The target is the bacterial competence protein TfoX: MSKPLQNDLPGLGPKSLAMLAAAGIHDRAALQRLGAVAAYLQIKRAGQPPSLNLLWALEGALTGQHWQTVAREERTRLLLTLDAAQHPPSP

The starting binder is an antibody Fv: VH: QVELVQSGAEVKKPGESLKISCKGSGYNFDYSYMGWVRQAPGKGLEWMGIILAVDSETRYSPSFQGQVTISADKSISTAYLQWSSLKASDTAMYYCARAFMVGKNFAMAYWGQGTLVTVSS VL: DIALTQPASVSGSPGQSITISCTGTSSDIGAKILISWYQQHPGKAPKLMIYENSNRPSGVSNRFSGSKSGNTASLTISGLQAEDEADYYCSSASLTKLSTVFGGGTKLTVL

Predicted complex (target, then binder):
């Protein structure tokens, strides 16, 4: 018996949920273990490059924030984390 | 390999305009933060401000707000620091530096070689 | 609103250990503030030596160590070598302000 993914992940529309599923991310627990940044990268690797709006929405779904609030309040942390995940440090 | 290459040294007179550059390579320039740091001769490091290239969001140190313009052209992976009217007190070495998440915060982990700007009558 | 105070200079002889301090002036430096340290040789760009108070980036010698106690962060250089002669800056970054503050710098002289 499958559970509807949209009830677990507020703020994610049908296209976003399809992108998660195509990347092998099928429930909130899987998204929560990855975190928004790793999930965003896994989606990017699995298909078309997603917009930054998806990154904000993934974080908001996990934290309960509106994606616009995430985009204003958390973007620096999320973008720096994204950059580090793509370019592991060797300073 | 991450590299930050800055434009060459400048000798200017007070009142002249100037735009110096910092070209980044070996990473995703669009989604990375580039900071600018001033060092007056014989003095310490001073934070000037930072830009995110993809949408040009900028933040200035209060000491430099309205004194300089920080910009970027993501199509050529280049950040800029610009003055509309130089003062003698603008004589300094200027570094670009890429912010990098190190643990739970950021630090300036990659630095350009510096651009010496000399402003004298 | 944080300010970081460092001694203007320190000195030591080859093989000795020296410590450079970095003290907050008006804010509690200790509780949630993470300190980085930069080394700068004359005419060169700064190099990140320590982040998160005590962590070394890849490629930085284990002779460099960092600590923080109360309102004071410290950089310790053991087995001092001539090449360690440089200026050293402590620094604190703020994710929320998207900004960095530098200490005034300390000139290390190796005698």
């Amino acid at each position: 018996m499958s559970k509807p993914l949209q009830n677990d992940l507020p703020g994610l529309g049908p296209k976003s949920l399809a992108m998660l599923a195509a990347a092998g991310i099928h429930d909130r627990a899987a998204l929560q273990r990855l975190g928004a940044v790793a999930a965003y990268l896994q989606i990017k690797r699995a298909g078309q490059p997603p917009s930054l709006n998806l990154l904000w929405a993934l974080e908001g779904a996990l934290t309960g924030q509106h994606w616009q609030t995430v985009a204003r309040e958390e973007r620096t942390r999320l973008l720096l984390t994204l950059d580090a995940a793509q370019h592991p440090p060797s300073p | 390999q991450v590299e930050l290459v800055q434009s060459g040294a400048e000798v200017k007179k007070p009142g002249e305009s100037l735009k110096i550059s910092c070209k980044g390579s070996g990473y995703n320039f669009d989604y990375s933060y580039m900071g600018w740091v001033r060092q007056a001769p014989g003095k310490g490091l001073e934070w000037m401000g930072i830009i995110l290239a993809v949408d040009s969001e900028t933040r200035y140190s209060p000491s430099f707000q309205g004194q300089v313009t920080i910009s970027a052209d993501k199509s050529i992976s280049t950040a800029y620091l610009q003055w509309s009217s130089l003062k003698a007190s603008d004589t300094a070495m200027y570094y670009c530096a890429r912010a990098f998440m190190v643990g739970k915060n950021f630090a300036m982990a990659y630095w350009g070689q510096g651009t010496l700007v000399t402003v004298s009558s | 609103d944080i300010a970081l105070t460092q001694p203007a200079s320190v000195s030591g002889s080859p093989g000795q250990s020296i410590t450079i301090s970095c003290t907050g002036t008006s804010s509690d430096i200790g509780a949630k503030i993470l300190i980085s340290w930069y080394q700068q040789h004359p005419g060169k760009a700064p190099k990140l030596m320590i982040y998160e108070n005590s962590n070394r980036p890849s490629g930085v010698s284990n002779r460099f160590s960092g600590s923080k106690s109360g309102n004071t962060a410290s950089l310790t250089i053991s087995g001092l070598q001539a090449e360690d002669e440089a200026d050293y800056y402590c620094s604190s970054a703020s994710l929320t302000k998207l900004s960095t503050v530098f200490g005034g710098g300390t000139k290390l002289t190796v005698l």

The site is mostly helical, centered on TfoX's Arg75 to His87, where greasy Leu79 and Leu80 lie between charged Arg75 and Asp83. Numbering is sequential along each chain, with no antibody scheme applied. All structures and outcomes here are computed predictions, and real binding may differ.

## Round 1: CDR-L2

What does light-chain Pro57 to Leu do, where the proline rests against TfoX's Pro91? Predicted binding is essentially unchanged, so the starting design remains the baseline, the best so far. Leucine finds no steady partner, suggesting that this contact matters little.

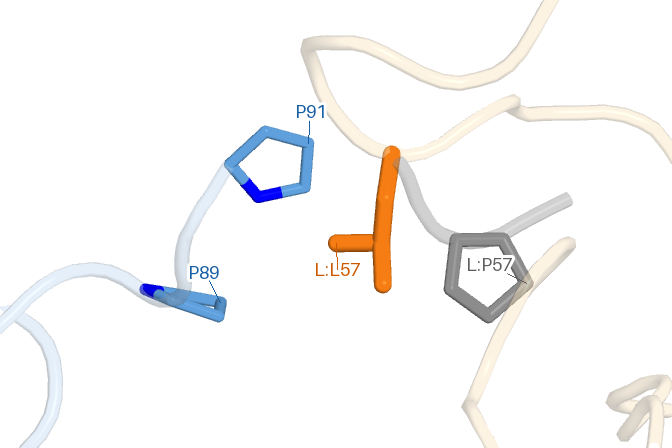
Light-chain Pro57 to Leu near TfoX's Pro89 and Pro91, with the old side chain gray, the new one orange and the target blue. Only one of the repeated predictions is pictured each time, with dashes for its possible hydrogen bonds; the text goes by what most predictions agree on, which may be fewer bonds.

## Round 2: Two heavy-chain loops

Heavy-chain Asn28 in CDR-H1 grazes TfoX's His87, while heavy-chain Leu52 in CDR-H2 meets its Leu79. How do Asn28 to Ser and Leu52 to Phe fare together? The pair outperforms in silico and becomes the baseline.

Serine forms a backbone hydrogen bond with His87, and phenylalanine keeps the Leu79 contact. Heavy-chain Tyr31 reaches TfoX's Lys44, though hydrogen bonds to its Thr76 and Asp83 disappear. Either replacement could be responsible for the gain.

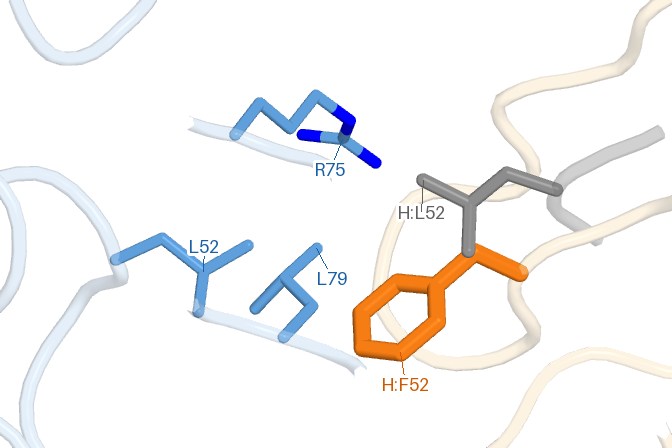
Heavy-chain Leu52 to Phe, with TfoX's Leu52, Arg75 and Leu79.

## Round 3: A CDR-H1 ring

Heavy-chain Tyr33 covers TfoX's Leu79 and Leu80. What follows from Tyr33 to Leu? Predicted binding holds about level, and the baseline keeps tyrosine. Leucine touches only Leu80, but heavy-chain Phe52 spreads onto TfoX's Thr76 and Leu80, perhaps compensating.

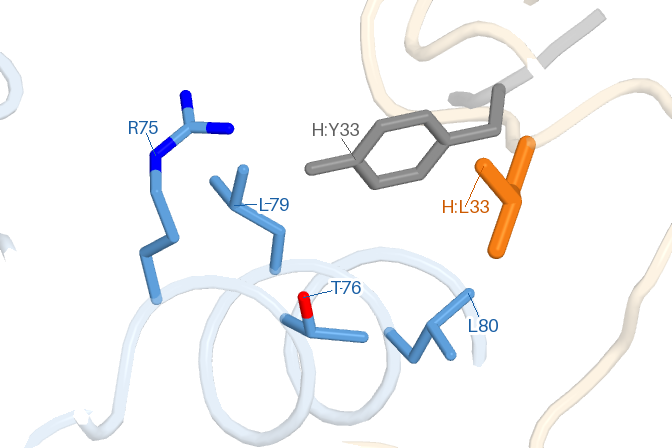
Heavy-chain Tyr33 to Leu beside TfoX's Thr76, Leu79 and Leu80.

## Round 4: CDR-L3

What about light-chain Leu98 to Ala, trimming a side chain that only brushes TfoX's Thr76? Predicted binding is sharply reduced, and leucine stays. The model cannot place this variant reliably, which so faint a contact does not explain.

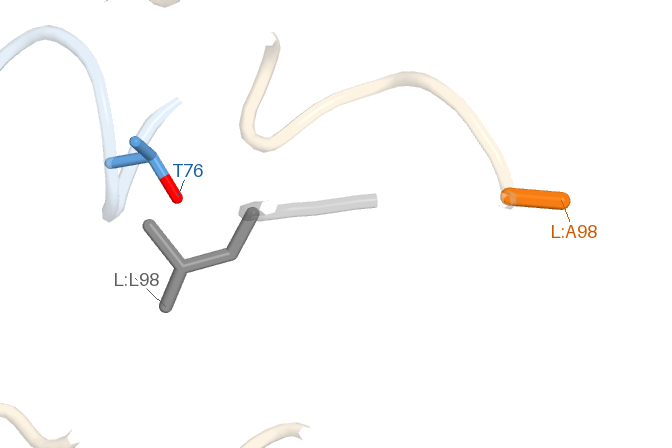
Light-chain Leu98 to Ala near TfoX's Thr76, overlaid on the baseline's pose.

## Round 5: A CDR-H3 charge

Heavy-chain Arg98 forms a salt bridge with TfoX's Asp83. How does Arg98 to His compare? It underperforms badly in silico, with no dependable binding geometry, and is dropped. Histidine is shorter and mostly neutral, so it probably cannot maintain the charge pair.

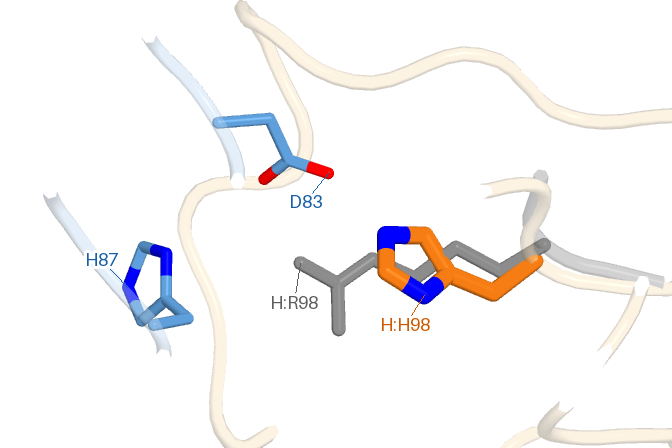
Heavy-chain Arg98 to His near TfoX's Asp83 and His87, overlaid on the baseline's pose.

## Round 6: Across both chains

Heavy-chain Glu57 in CDR-H2 makes a salt bridge with TfoX's Arg75, and light-chain Leu95 in CDR-L3 leans on its Thr76. What comes of Glu57 to Thr with Leu95 to Tyr? Predicted binding falls far below the baseline, which stands.

No convincing complex emerges. The lost charge, the bulky ring or both could be to blame.

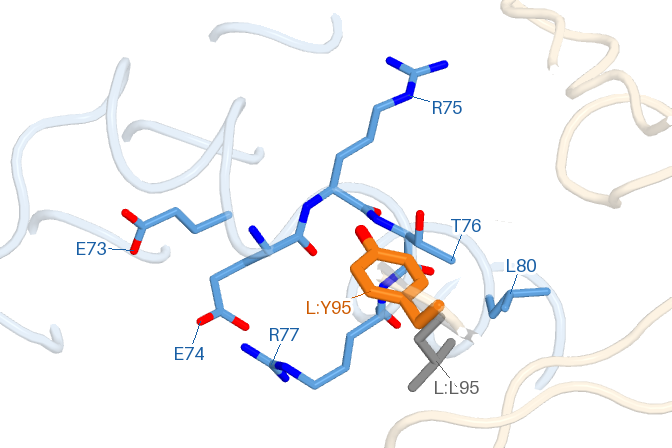
Light-chain Leu95 to Tyr near TfoX's Thr76, Arg77 and Leu80, overlaid on the baseline's pose.

## Round 7: Size in CDR-H1

Heavy-chain Ser28 has a backbone hydrogen bond with TfoX's His87. Does Ser28 to Phe make a difference? Predicted binding is greatly reduced, so serine remains. The antibody's placement becomes uncertain, perhaps because a large ring hinders the close approach that bond requires.

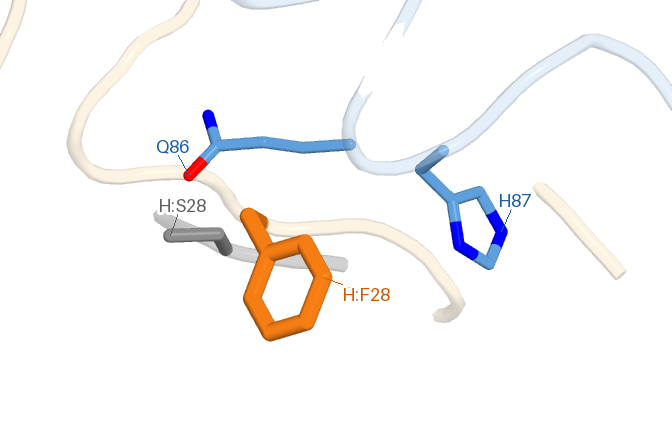
Heavy-chain Ser28 to Phe beside TfoX's Gln86 and His87.

## Round 8: An acid and a base

Heavy-chain Glu57 pairs with TfoX's Arg75, while light-chain Lys32 in CDR-L1 has no lasting target contact. What happens with Glu57 to Asp and Lys32 to Ser? Predicted binding is about the same, and neither is kept.

Aspartate preserves both packing and salt bridge, and serine also lacks a steady partner. At heavy-chain position 57, charge seems to matter more than length.

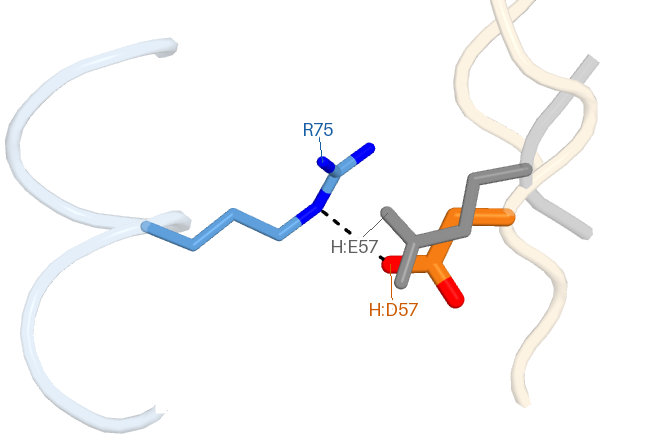
Heavy-chain Glu57 to Asp facing TfoX's Arg75.

## Round 9: Two aromatics

Heavy-chain Tyr27 in CDR-H1 sits against TfoX's His87, and heavy-chain Phe100 in CDR-H3 spans its Asp83, Ala84 and His87 through Pro89. How do Tyr27 to Leu and Phe100 to Leu perform? Together they underperform by a wide margin in silico and are discarded. The modelled complex is unreliable, and the two effects cannot be separated.

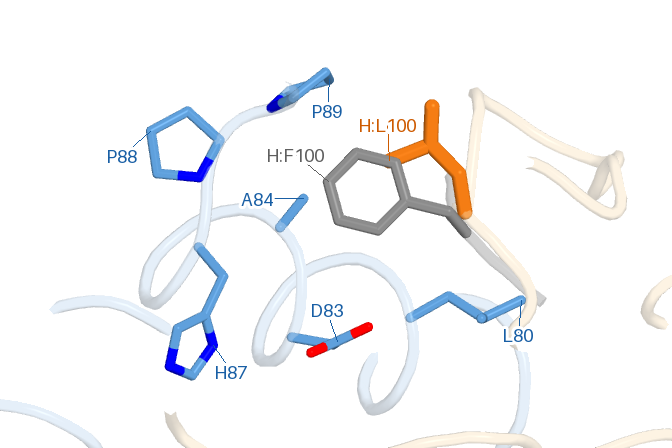
Heavy-chain Phe100 to Leu near TfoX's Asp83, Ala84 and His87, overlaid on the baseline's pose.

## Round 10: Further along CDR-H3

What does heavy-chain Phe106 to Leu do, given that the ring presses on TfoX's Leu80? Predicted binding drops steeply, and phenylalanine stays. The model settles on no trustworthy arrangement. Leucine is also greasy, so the ring's size or shape probably matters.

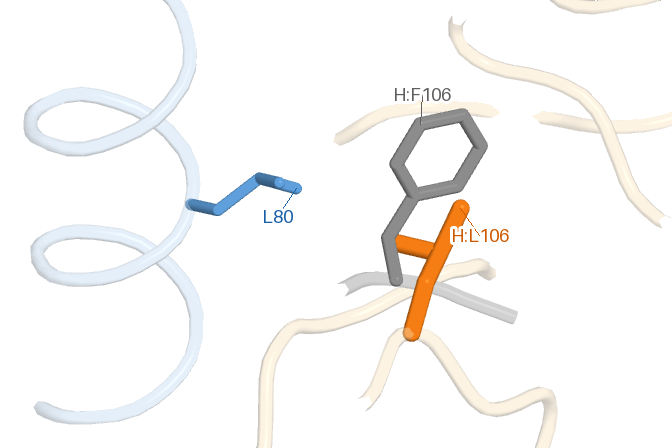
Heavy-chain Phe106 to Leu beside TfoX's Leu80.

## Round 11: Valine in CDR-H3

Heavy-chain Phe100 lies across TfoX's Asp83, Ala84 and the loop beyond. What about Phe100 to Val alone? Predicted binding is improved, making this the baseline.

Valine merely skims TfoX's Leu80 and Asp83, but heavy-chain Ser32 regains its hydrogen bond to Asp83. A compact side chain may let its neighbors settle better against the helix.

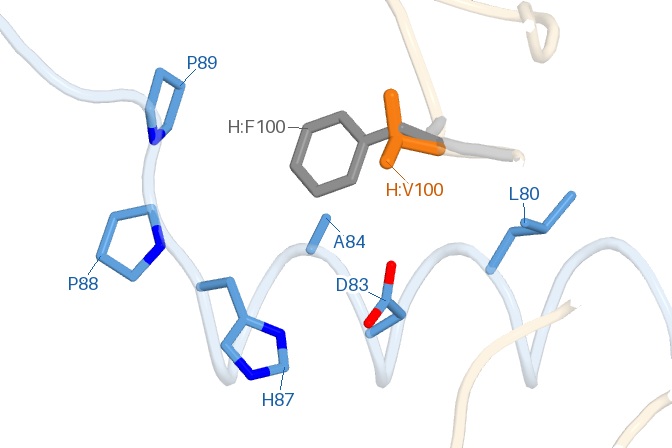
Heavy-chain Phe100 to Val, with TfoX's Leu80, Asp83 and His87.

## Round 12: Close relatives

Heavy-chain Ser28 hydrogen-bonds with TfoX's His87, and heavy-chain Asp55 in CDR-H2 forms a salt bridge with its Arg75. How do Ser28 to Ala and Asp55 to Glu compare? They underperform in silico, leaving the baseline in place.

Both interactions survive, and glutamate also reaches TfoX's Leu52. However, heavy-chain Tyr31 loses TfoX's Lys44, and heavy-chain Ser32 loses its bond to the target's Asp83. These indirect shifts may contribute.

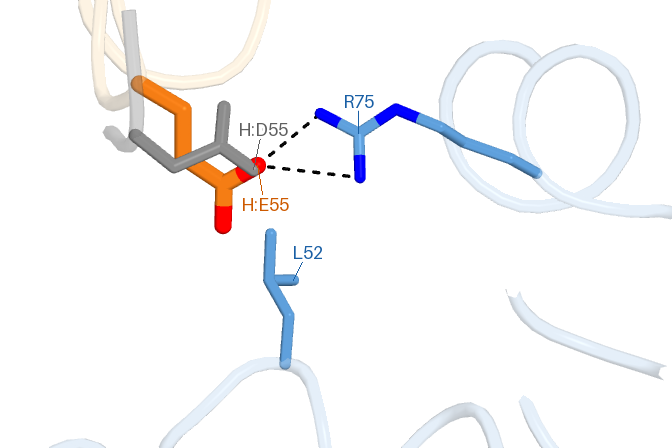
Heavy-chain Asp55 to Glu near TfoX's Leu52 and Arg75.

## Round 13: CDR-H1 tyrosines

Heavy-chain Tyr27 meets TfoX's His87, and heavy-chain Tyr31 touches its Lys44 and Leu82. What results from Tyr27 to Thr with Tyr31 to His? Predicted binding is much reduced, and both tyrosines stay.

Threonine still touches His87. The new histidine keeps Leu82 and hydrogen-bonds to TfoX's Gln86, but leaves Lys44. Heavy-chain Ser28 and Ser32 lose their hydrogen bonds to the target, suggesting that one or both tyrosines help position the loop.

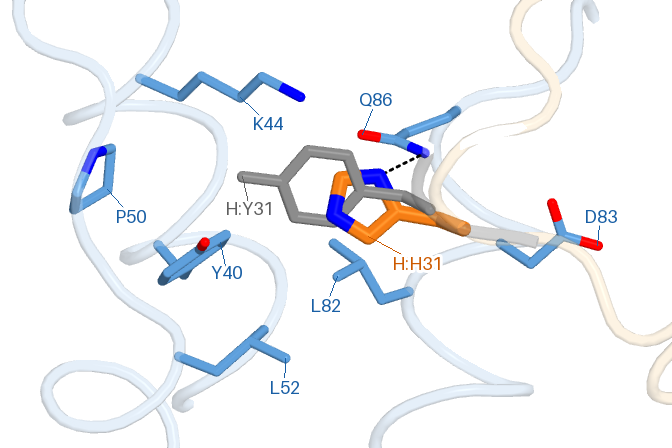
Heavy-chain Tyr31 to His among TfoX's Lys44, Leu82 and Gln86.

## Round 14: Histidine in CDR-L3

Light-chain Leu95 now lightly contacts TfoX's Thr76, Arg77 and Leu80. How does Leu95 to His fare? It underperforms heavily in silico and is set aside. Its docking is too uncertain to interpret, though a polar ring may fit here less well than leucine.

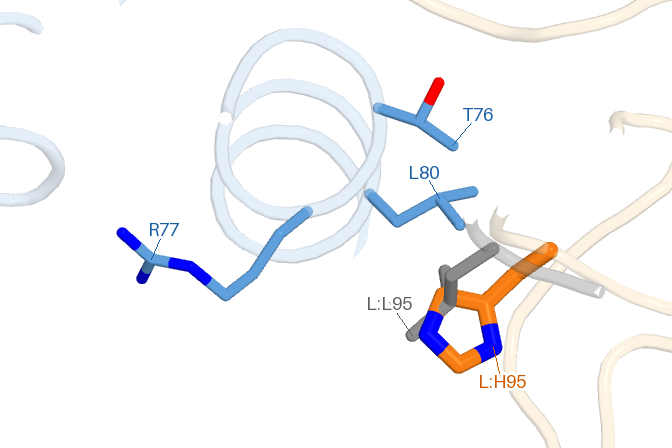
Light-chain Leu95 to His beside TfoX's Thr76, Arg77 and Leu80.

## Round 15: Alanine in CDR-L3

Light-chain Leu98 still only grazes TfoX's Thr76. What does Leu98 to Ala do on the current baseline? Predicted binding is greatly improved, and the replacement is kept.

Alanine and heavy-chain Tyr33 both nestle against Thr76, suggesting a closer fit. This comes despite heavy-chain Ser32 losing its hydrogen bond and heavy-chain Arg59 nearing TfoX's like-charged Arg75. Only heavy-chain Phe100 to Val separates this variant from that of round 4, so a replacement on one chain can reverse the predicted effect of one on the other.

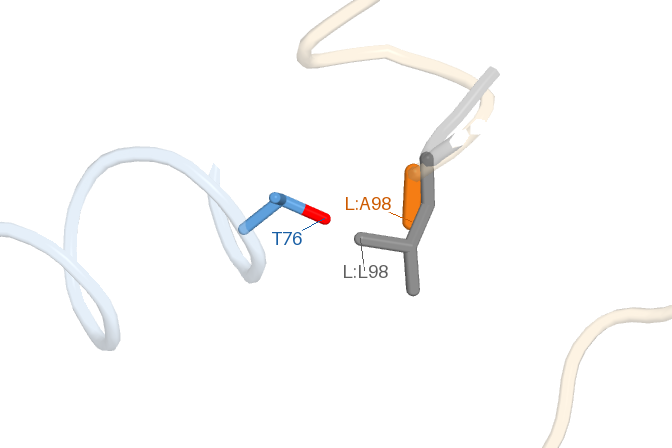
Light-chain Leu98 to Ala beside TfoX's Thr76.

## Round 16: Along the helix

Heavy-chain Tyr33 covers TfoX's Thr76, Leu79 and Leu80. Light-chain Leu95 touches TfoX's Thr76 and Arg77, with a backbone hydrogen bond to the former. What do Tyr33 to Phe and Leu95 to His bring? Predicted binding is reduced, and neither is adopted.

Both positions keep their contacts. Elsewhere some are gained, but heavy-chain Met101 leaves Arg77 and light-chain Ala98 leaves Thr76. Those losses may explain the decline, which cannot be assigned to either replacement alone.

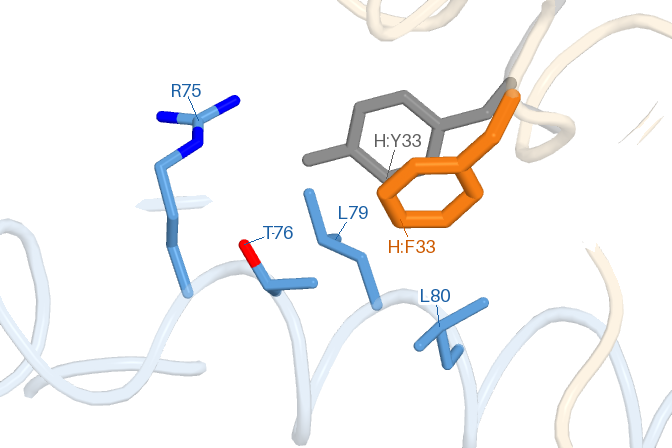
Heavy-chain Tyr33 to Phe, with TfoX's Thr76, Leu79 and Leu80.

## What TfoX wants from a binder

The best design, from round 15, far outperforms the start in silico and has a confidently modelled interface. It carries heavy-chain Asn28 to Ser, Leu52 to Phe and Phe100 to Val, plus light-chain Leu98 to Ala.

Its sequence is: VH: QVELVQSGAEVKKPGESLKISCKGSGYSFDYSYMGWVRQAPGKGLEWMGIIFAVDSETRYSPSFQGQVTISADKSISTAYLQWSSLKASDTAMYYCARAVMVGKNFAMAYWGQGTLVTVSS VL: DIALTQPASVSGSPGQSITISCTGTSSDIGAKILISWYQQHPGKAPKLMIYENSNRPSGVSNRFSGSKSGNTASLTISGLQAEDEADYYCSSASLTKASTVFGGGTKLTVL

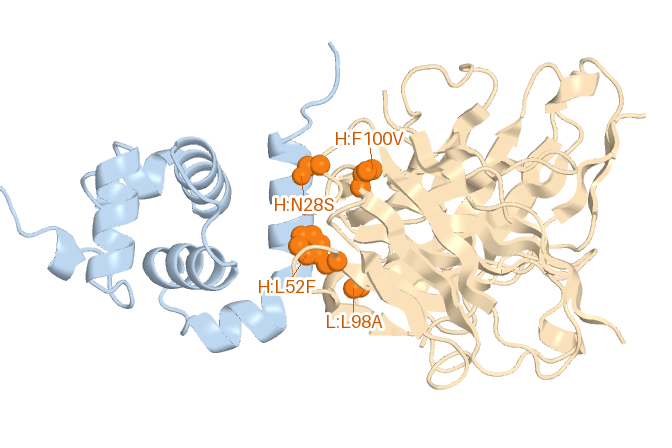
The final complex, with TfoX pale blue, the antibody pale orange and side chains that differ from the start as orange spheres.

The predictions favor a greasy center flanked by complementary charges. Heavy-chain Tyr33, Phe52, Met101 and Phe106 cover TfoX's Leu79 and Leu80, with leucine tolerated at 33 but not at 106. Heavy-chain Arg98 pairs with TfoX's Asp83, and acids at heavy-chain 55 and 57 pair with its Arg75.

At the edges, they favor keeping heavy-chain Tyr27 and Tyr31, a small residue at heavy-chain 28 and leucine at light-chain 95. Compact valine suits heavy-chain 100, and alanine at light-chain 98 helps only in its company. They disfavor histidine at heavy-chain 98 or light-chain 95, and a bulky ring at heavy-chain 28.